Engineering an antibody against the KH-like domain of GTPase Der

A protein surface that mixes charged side chains with small hydrophobic patches poses a double problem. A binder must cover the nonpolar atoms while supplying partners for the polar groups it takes out of water. The target here, the KH-like domain of GTPase Der from Paraburkholderia phytofirmans, presents such a surface across its helices, strands and loops.

Target sequence: AKLPTPKLTRALIDAVEFQQPRRRGPVRPKLRYAHQGGQNPPIIVIHGNALDAITETYKRYLENRFRETFKLTGTPLRIEFRSST

Starting antibody Fv, heavy and light variable domains: VH: QVQLVQSGAEVKKPGASVKVSCKASGYTFTSYFMHWVRQAPGQGLEWVGWIYPSLDITFYAQKFRGRVTMTRDTSISTAYMELSRLRSDDTAVYYCARDHSGSVKTGDSFDPWGRGTLVTVSS VL: QAVLTQPPSVSGAPGQRVTISCTGSSSVDLENNAVHWYQQLPGTAPKLLIYEDNERPSGVPDRFSGSKSGTSASLAITGLQAEDEADYYCQSFDDSLHAAVFGGGTQLTVL

Structure prediction before any mutation:
Amino acid sequence: AKLPTPKLTRALIDAVEFQQPRRRGPVRPKLRYAHQGGQNPPIIVIHGNALDAITETYKRYLENRFRETFKLTGTPLRIEFRSST
Amino acid sequence: QVQLVQSGAEVKKPGASVKVSCKASGYTFTSYFMHWVRQAPGQGLEWVGWIYPSLDITFYAQKFRGRVTMTRDTSISTAYMELSRLRSDDTAVYYCARDHSGSVKTGDSFDPWGRGTLVTVSS
Amino acid sequence: QAVLTQPPSVSGAPGQRVTISCTGSSSVDLENNAVHWYQQLPGTAPKLLIYEDNERPSGVPDRFSGSKSGTSASLAITGLQAEDEADYYCQSFDDSLHAAVFGGGTQLTVL
Repeated sequence: AKLPTPKLTRALIDAVEFQQPRRRGPVRPKLRYAHQGGQNPPIIVIHGNALDAITETYKRYLENRFRETFKLTGTPLRIEFRSST
Repeated sequence: QVQLVQSGAEVKKPGASVKVSCKASGYTFTSYFMHWVRQAPGQGLEWVGWIYPSLDITFYAQKFRGRVTMTRDTSISTAYMELSRLRSDDTAVYYCARDHSGSVKTGDSFDPWGRGTLVTVSS
Repeated sequence: QAVLTQPPSVSGAPGQRVTISCTGSSSVDLENNAVHWYQQLPGTAPKLLIYEDNERPSGVPDRFSGSKSGTSASLAITGLQAEDEADYYCQSFDDSLHAAVFGGGTQLTVL
């Protein structure tokens, strides 16, 4: 399925607002926007700052939110992070 | 009921900065993206970027990166757009516009719009 | 450069039907991105007229309608009235820029 960037970004922001990632010392990861990076399986690319601080638990949380939002239950879904700093 | 009230017109010289404000009322300010769109005299609409006030997250159109900063003050439900190193071709009416939806299922459409702030850059 | 193409102008007589087209470039995939429409009356801010291809906000008369087919979207106005004389813009999303983009606008003249 094709996932438009505006809808992915809104889903990302909604997910972060519901449950923010943990702060690691003075650094807080900032998830800024998302776009599709591939199909079959869907790959969601998330851009932001300090994303190396995102835990596997939080990544799984995001995967579940995207599956629910886009009706992808039972579909392998991958998230890739791209950090600009 | 929902209103976006913008600051007044500005006249600036090239090289200066301008900061336009947009005060929101009638809805939960922090729950909606706020967009900025400009319109040069006699020209069409040009998207500048958005801010999500709750999380202070911004995204700017490529053309404006490095010159634009979008901020907000949630205590007074106000968004700001600052544009630096002004040039004569930055002369435009600058609009704030609320994202129409707080839902992940709707796209990026804008409702309502502020009345606009004319920024004139002249030597 | 223009990623959403609209005719610069259209005209019609009162009571008639007019359409305004909006065609996407390769970087603006209208099949997979929603199209929104705005009316801008002279001297005023734009007003949301149609969103998500064909939805009308409350207060917009049903004589305004939107449709989309392939890489092209269309705004139709039936029962044309003098107060419809305005500029009309389509808006969508450019996948390569990750940014909202507007069409160049269409000036509607009511004869």

Residues are numbered sequentially along each chain, not by an antibody convention. Every structure and every effect on binding described here comes from computation rather than experiment. Each candidate is compared with the working design, the best so far, which is initially the starting antibody.

1. In this binder, heavy-chain Tyr52His with Lys105Arg probably reduces predicted binding. The swaps shrink an aromatic ring in CDR-H2 and exchange one positive side chain for another in CDR-H3. Neither the starting antibody nor the candidate can be placed reliably on the target, so contacts offer no explanation. The starting design stays.

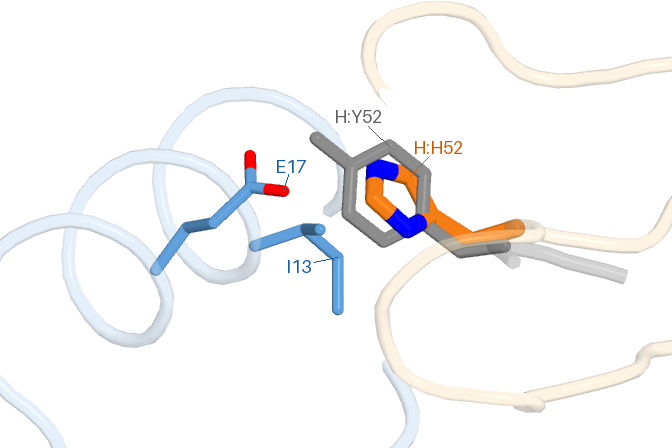
Heavy-chain Tyr52His near target Ile13 and Glu17, with the old side chain gray, the new one orange and target residues blue. Each close-up shows one of several predicted models, with close polar atoms joined by dashes; the text goes by what most predictions agree on, which may be fewer bonds.

2. With light-chain Asn32Asp and Phe93Asp, the computed affinity for the target probably falls. Both swaps add negative charge, and the second removes an aromatic ring from CDR-L3. The binding geometry is uncertain before and after, leaving the cause open, and neither swap is kept.

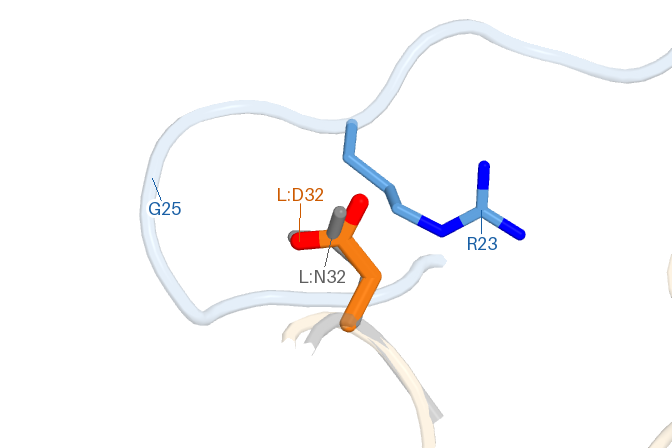
Light-chain Asn32Asp with target Arg23 and Gly25, the old binder overlaid on the new pose.

3. For heavy-chain Val104Pro with light-chain Asn32Asp, predicted affinity improves over the working design. A well-defined complex now emerges. Heavy-chain Pro104 in CDR-H3 rests against target Arg10 and Ala11 on a helix, while light-chain Asp32 in CDR-L1 lies against target Lys2 and forms a salt bridge with it. Proline may stiffen its loop in a useful shape while the charge pair helps orient the antibody, though their contributions cannot be separated. Both swaps enter the working design.

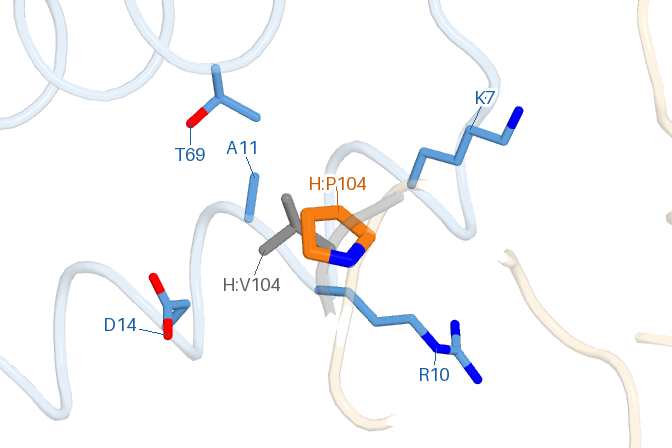
Heavy-chain Val104Pro among target Lys7, Arg10, Ala11, Asp14 and Thr69.

4. The heavy-chain Tyr52His and Lys105Asp candidate is compared with the working design, and its modelled binding is far worse. Heavy-chain Tyr52 ordinarily covers target Ile13 and Glu17 and hydrogen-bonds to the glutamate, whereas Lys105 only grazes target Lys7. The candidate has no dependable placement, perhaps because histidine cannot match the reach of tyrosine. It is discarded.

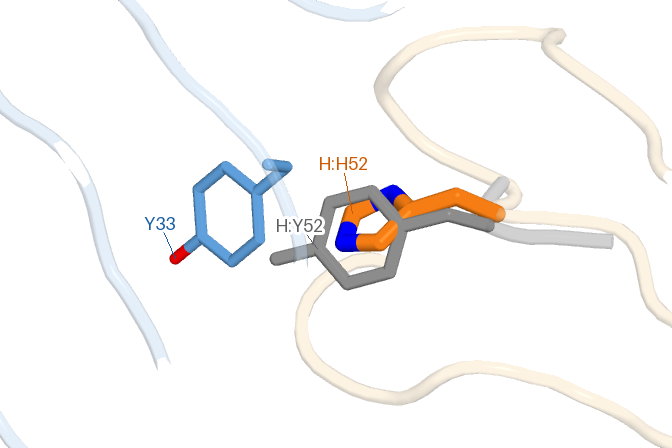
Heavy-chain Tyr52His with target Tyr33, the old binder overlaid on the new pose.

5. Here the binder carries heavy-chain Ile57Leu and Pro104Val, and it is predicted to underperform the working design. The swaps reshape the CDR-H2 side chain touching target Arg32 and remove the proline beside target Arg10 and Ala11. The complex becomes uncertain, which fits a shaping role for proline without proving it. Both swaps are dropped.

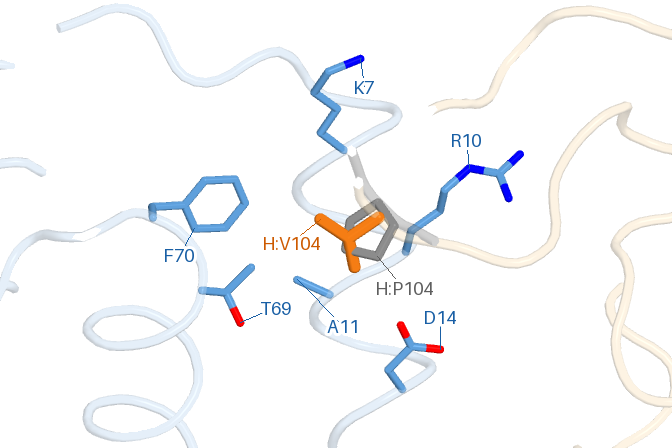
Heavy-chain Pro104Val among target Lys7, Arg10, Ala11, Asp14, Thr69 and Phe70.

6. Built from the working design, the heavy-chain Ile57Ala and Pro104Gly candidate is expected to be a much weaker binder. Alanine offers less surface to target Arg32, and glycine loosens the loop that meets target Arg10 and Ala11. Either effect could explain why no clear binding mode remains. The working design stands.

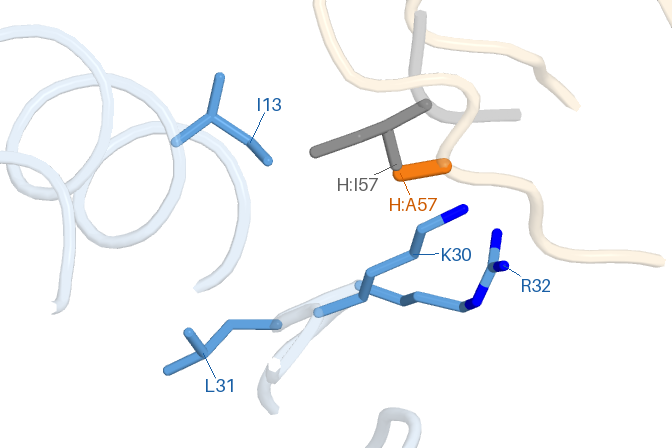
Heavy-chain Ile57Ala near target Ile13, Lys30, Leu31 and Arg32.

7. In this binder, heavy-chain Thr58Glu with light-chain Glu52Asp sharply reduces predicted binding. Beforehand, heavy-chain Thr58 hydrogen-bonds through its backbone to target Arg32, and light-chain Glu52 in CDR-L2 makes a salt bridge with target Lys7. Afterward, the placement is unreliable. The shorter aspartate may miss the lysine, or the new glutamate may disturb CDR-H2. Neither is retained.

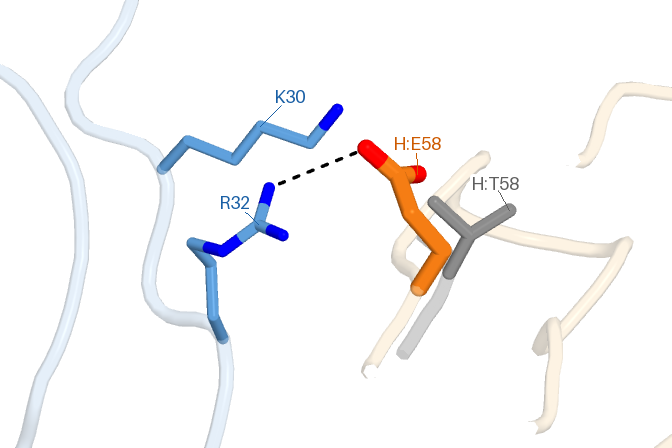
Heavy-chain Thr58Glu beside target Lys30 and Arg32.

8. With heavy-chain Tyr52His and Pro104Val, modelled affinity falls. The histidine still touches target Ile13 but loses the packing and hydrogen bond to target Glu17. The valine keeps the proline's neighbors and also reaches target Lys7, Thr69 and Phe70. Heavy-chain Lys105 gains a backbone hydrogen bond to target Lys7, while heavy-chain Thr58 loses its bond to target Arg32. Broader contact apparently fails to repay these losses, and the candidate is set aside.

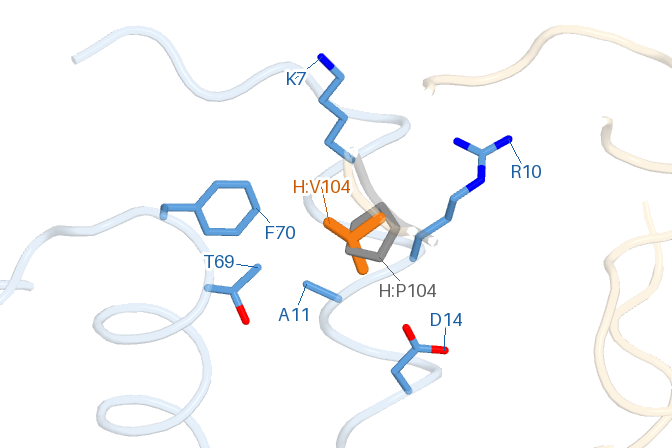
Heavy-chain Pro104Val with target Lys7, Arg10, Ala11, Asp14, Thr69 and Phe70.

9. For heavy-chain Tyr52Leu with Pro104Tyr, computed affinity is greatly diminished. Leucine has no hydroxyl to offer target Glu17, and tyrosine may be too bulky for the proline's place against target Arg10 and Ala11. No trustworthy complex is available to test either idea, and both swaps are rejected.

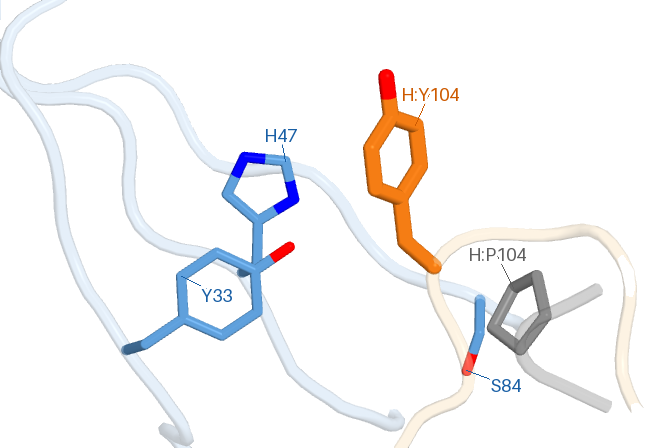
Heavy-chain Pro104Tyr with target Tyr33, His47 and Ser84, the old binder overlaid on the new pose.

10. The candidate with heavy-chain Trp50Gln and light-chain Asp32Phe is judged far worse in predicted binding. It gives up the indole ring lying against target Thr9 and the carboxylate paired with target Lys2. Either loss may contribute to its poorly defined placement, and the working design is unchanged.

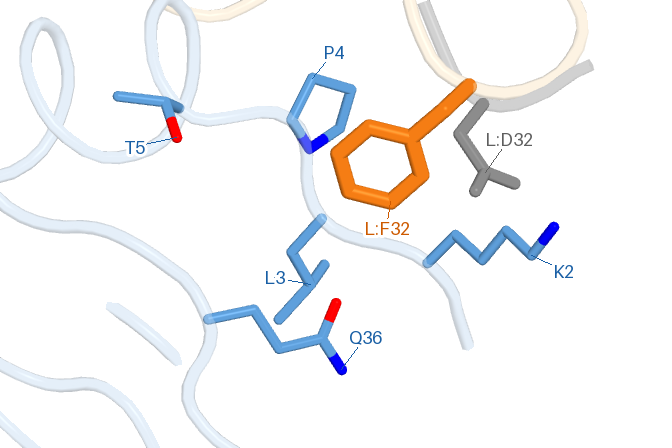
Light-chain Asp32Phe near target Lys2, Leu3, Pro4, Thr5 and Gln36.

11. Carrying heavy-chain Leu55Ile and Lys105Asn, the binder falls far short of the working design in modelled binding. The original leucine contacts target Val16, and the lysine just brushes target Lys7. Isoleucine branches closer to the backbone and may fit CDR-H2 poorly, but the new complex is too uncertain to explain so large a drop. Neither swap survives.

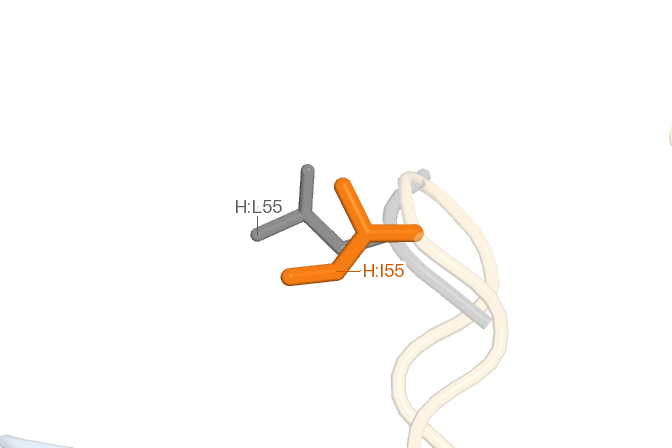
Heavy-chain Leu55Ile, the old binder overlaid on the new pose, with no target residue near enough to draw.

12. The heavy-chain Phe33Arg and Gly107Tyr candidate is predicted to be the weaker binder. In the working design, the CDR-H1 phenylalanine lies against target Arg10 and Ile13, and the glycine lightly touches that same arginine. Charge repulsion or crowding could account for the loss of a settled orientation. The pair is abandoned.

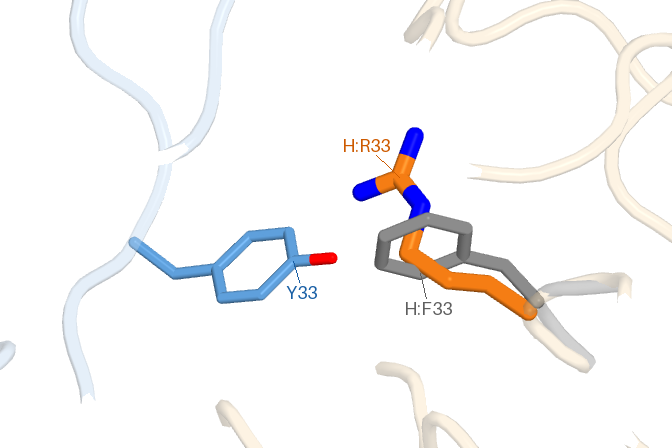
Heavy-chain Phe33Arg with target Tyr33, the old binder overlaid on the new pose.

13. In this binder, heavy-chain Phe33Trp with Ser54Arg greatly reduces computed binding. The ring beside target Arg10 and Ile13 grows, and the small serine that hydrogen-bonds to target Glu17 becomes a long cation. Arginine could pair with glutamate in principle, but no reliable complex appears, possibly for lack of room. Both swaps are dropped.

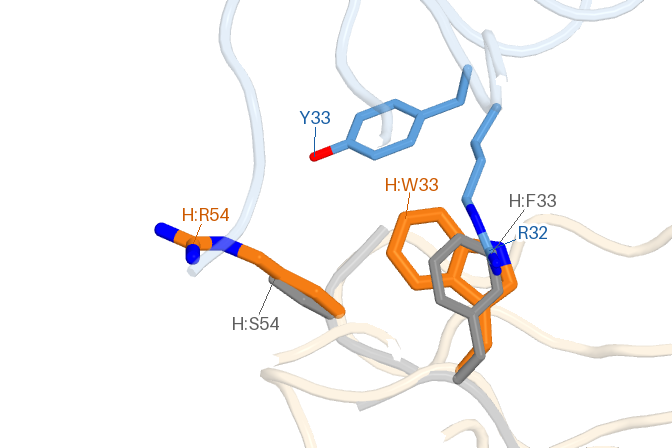
Heavy-chain Phe33Trp and Ser54Arg with target Arg32 and Tyr33, the old binder overlaid on the new pose.

14. With heavy-chain Phe33Tyr and Gly107Asp, predicted affinity falls steeply. Both original residues adjoin target Arg10, and the candidate's contacts cannot be assigned with confidence. The added hydroxyl may be awkward near target Ile13, or CDR-H3 may need the backbone freedom of glycine. The working design stays.

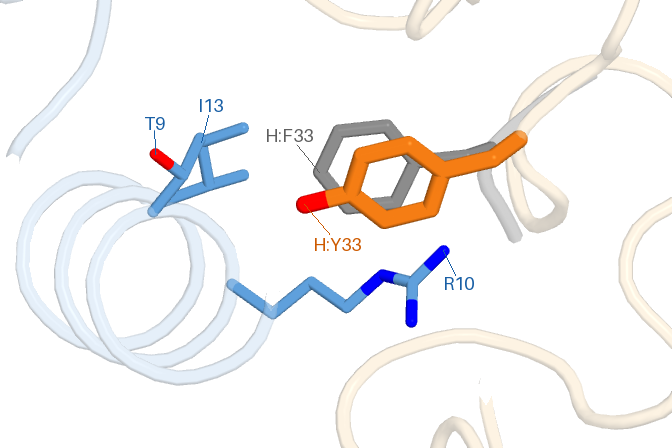
Heavy-chain Phe33Tyr beside target Thr9, Arg10 and Ile13.

15. For heavy-chain Phe59Ile with Asp99Gln, expected affinity is much diminished. The first swap removes an aromatic partner for target Tyr33, and the second neutralizes the CDR-H3 residue that forms a salt bridge with target Arg10. The resulting geometry is doubtful, so the cost cannot be apportioned. Neither swap is kept.

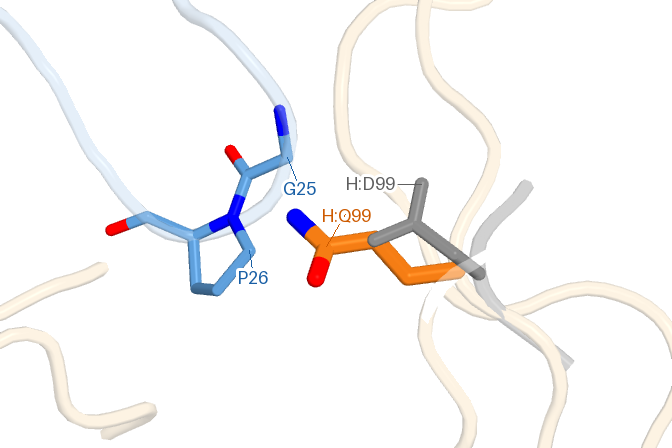
Heavy-chain Asp99Gln with target Gly25 and Pro26, the old binder overlaid on the new pose.

16. The heavy-chain Ile57Tyr and Asp108Trp candidate is compared with the working design, and its modelled binding is far better. Where isoleucine meets only target Arg32, tyrosine spans target Ile13, Lys30, Leu31 and Arg32 and hydrogen-bonds to the Leu31 backbone. In CDR-H3, tryptophan keeps the aspartate's contact with target Pro6 and extends to Thr9. Target Arg10 trades its salt bridge with heavy-chain Asp99 for hydrogen bonds to the heavy-chain Ser31 backbone and Tyr52, against which it also packs. The backbone bond from heavy-chain Asp56 to target Lys30 is lost. Fuller coverage of helix and strand plausibly outweighs these losses, and both swaps join the working design.

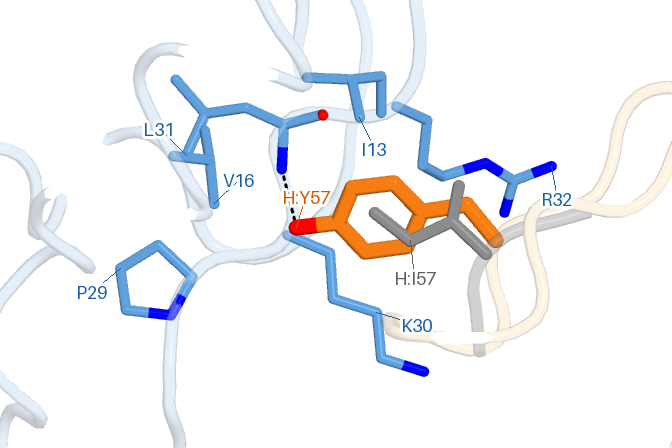
Heavy-chain Ile57Tyr among target Ile13, Val16, Pro29, Lys30, Leu31 and Arg32.

17. Here the binder carries heavy-chain Ser54Asn and Ser103Gln, and it is predicted to underperform the working design. Asparagine preserves the hydrogen bond to target Glu17, and glutamine, like the serine before it, only skims target Arg10. Heavy-chain Lys105 now touches target Thr69 and bonds to its backbone, but also approaches target Lys71. Repulsion between the lysines may contribute, although the contacts give no firm answer. The candidate is discarded.

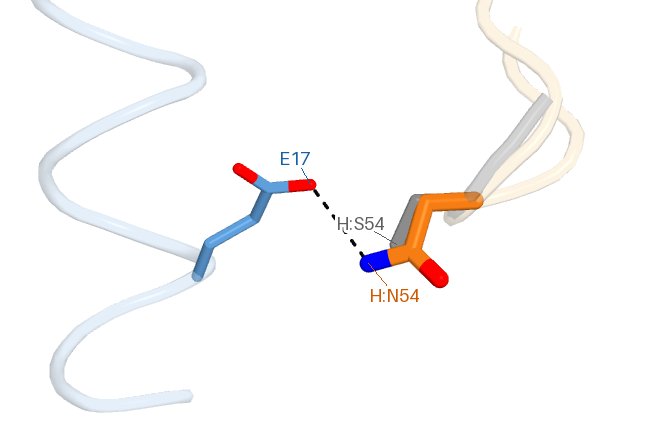
Heavy-chain Ser54Asn beside target Glu17.

18. The candidate built with heavy-chain Thr106Glu and light-chain Asp32Leu is expected to bind about as strongly as the working design. Leucine extends the contact at target Lys2 to Leu3 and Pro4. The threonine's faint contact with target Lys7 gives way to a bond from the glutamate's backbone to target Arg10. That arginine leaves heavy-chain Ser31 and Tyr52, regains its salt bridge with heavy-chain Asp99 and bonds to the backbones of heavy-chain Ser101 and Ser103. Gains and losses seem to cancel, and the candidate is not adopted.

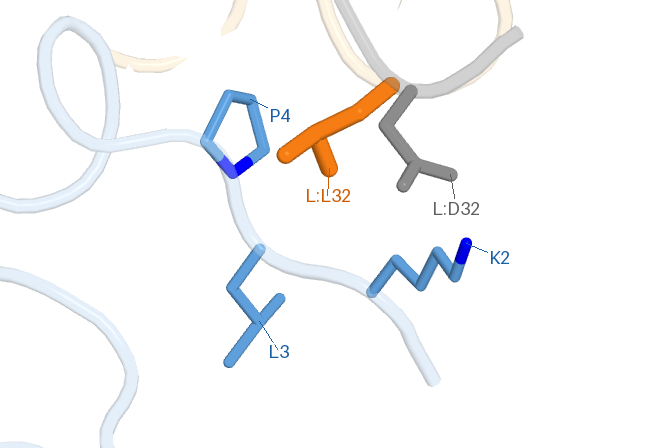
Light-chain Asp32Leu beside target Lys2, Leu3 and Pro4.

19. In this binder, heavy-chain Asp99Thr with light-chain Asp32Leu boosts predicted binding. Neither residue at heavy-chain position 99 contacts the target steadily, while the leucine adds target Pro4 to the existing contact with Lys2. Light-chain Asp29 takes over the salt bridge to target Lys2 from light-chain Asp95, which gains a hydrogen bond to the target Thr5 backbone. Light-chain Glu52 loses its salt bridge with target Lys7. Since the same leucine brings no net gain in the previous candidate, its partner swap seems to matter, and removing a carboxylate with no target partner may help. Both swaps are carried forward.

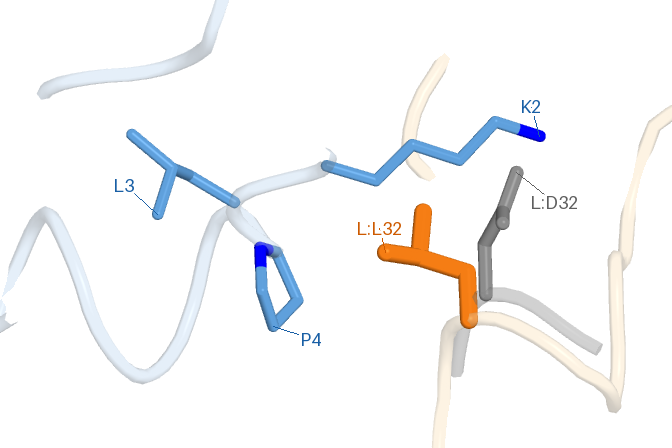
Light-chain Asp32Leu with target Lys2, Leu3 and Pro4.

This candidate is the best design overall, with a confidently modelled interface and far better predicted binding than the start. It differs from the starting antibody by heavy-chain Ile57Tyr, Asp99Thr, Val104Pro and Asp108Trp, and light-chain Asn32Leu.

Final sequence: VH: QVQLVQSGAEVKKPGASVKVSCKASGYTFTSYFMHWVRQAPGQGLEWVGWIYPSLDYTFYAQKFRGRVTMTRDTSISTAYMELSRLRSDDTAVYYCARTHSGSPKTGWSFDPWGRGTLVTVSS VL: QAVLTQPPSVSGAPGQRVTISCTGSSSVDLELNAVHWYQQLPGTAPKLLIYEDNERPSGVPDRFSGSKSGTSASLAITGLQAEDEADYYCQSFDDSLHAAVFGGGTQLTVL

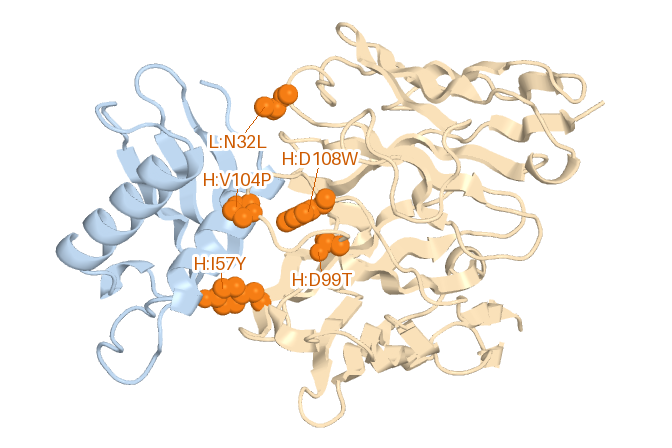
The final complex, with the target pale blue, the binder pale orange and side chains that differ from the start as orange spheres.

Because the swaps come in pairs, preferences at single positions are inferences. The predictions favor aromatic cover for the target helix from Pro6 to Glu17, supplied by heavy-chain Phe33, Trp50, Tyr52 and Trp108, alongside nonpolar Leu55 and rigid Pro104. On the neighboring target strand, they favor heavy-chain Tyr57 reaching the backbone of target Leu31, heavy-chain Thr58 bonding to target Arg32, and heavy-chain Phe59 and light-chain His98 against target Tyr33.

The helix's charges are met by neutral partners in the favored model: heavy-chain Tyr52 and Ser54 for target Glu17, and heavy-chain Tyr52 with the Ser31 and Gly102 backbones for target Arg10. Near the target's amino terminus, light-chain Leu32 and Phe93 provide nonpolar contact, while light-chain Asp29 and Asp95 engage target Lys2 and Thr5.

The predictions disfavor candidates that, in the heavy chain, shorten Tyr52, replace Pro104, enlarge Ser54 or Gly107, or alter Phe33. They also argue against assuming that a conservative swap is harmless, or that adding a complementary charge is enough to improve the fit.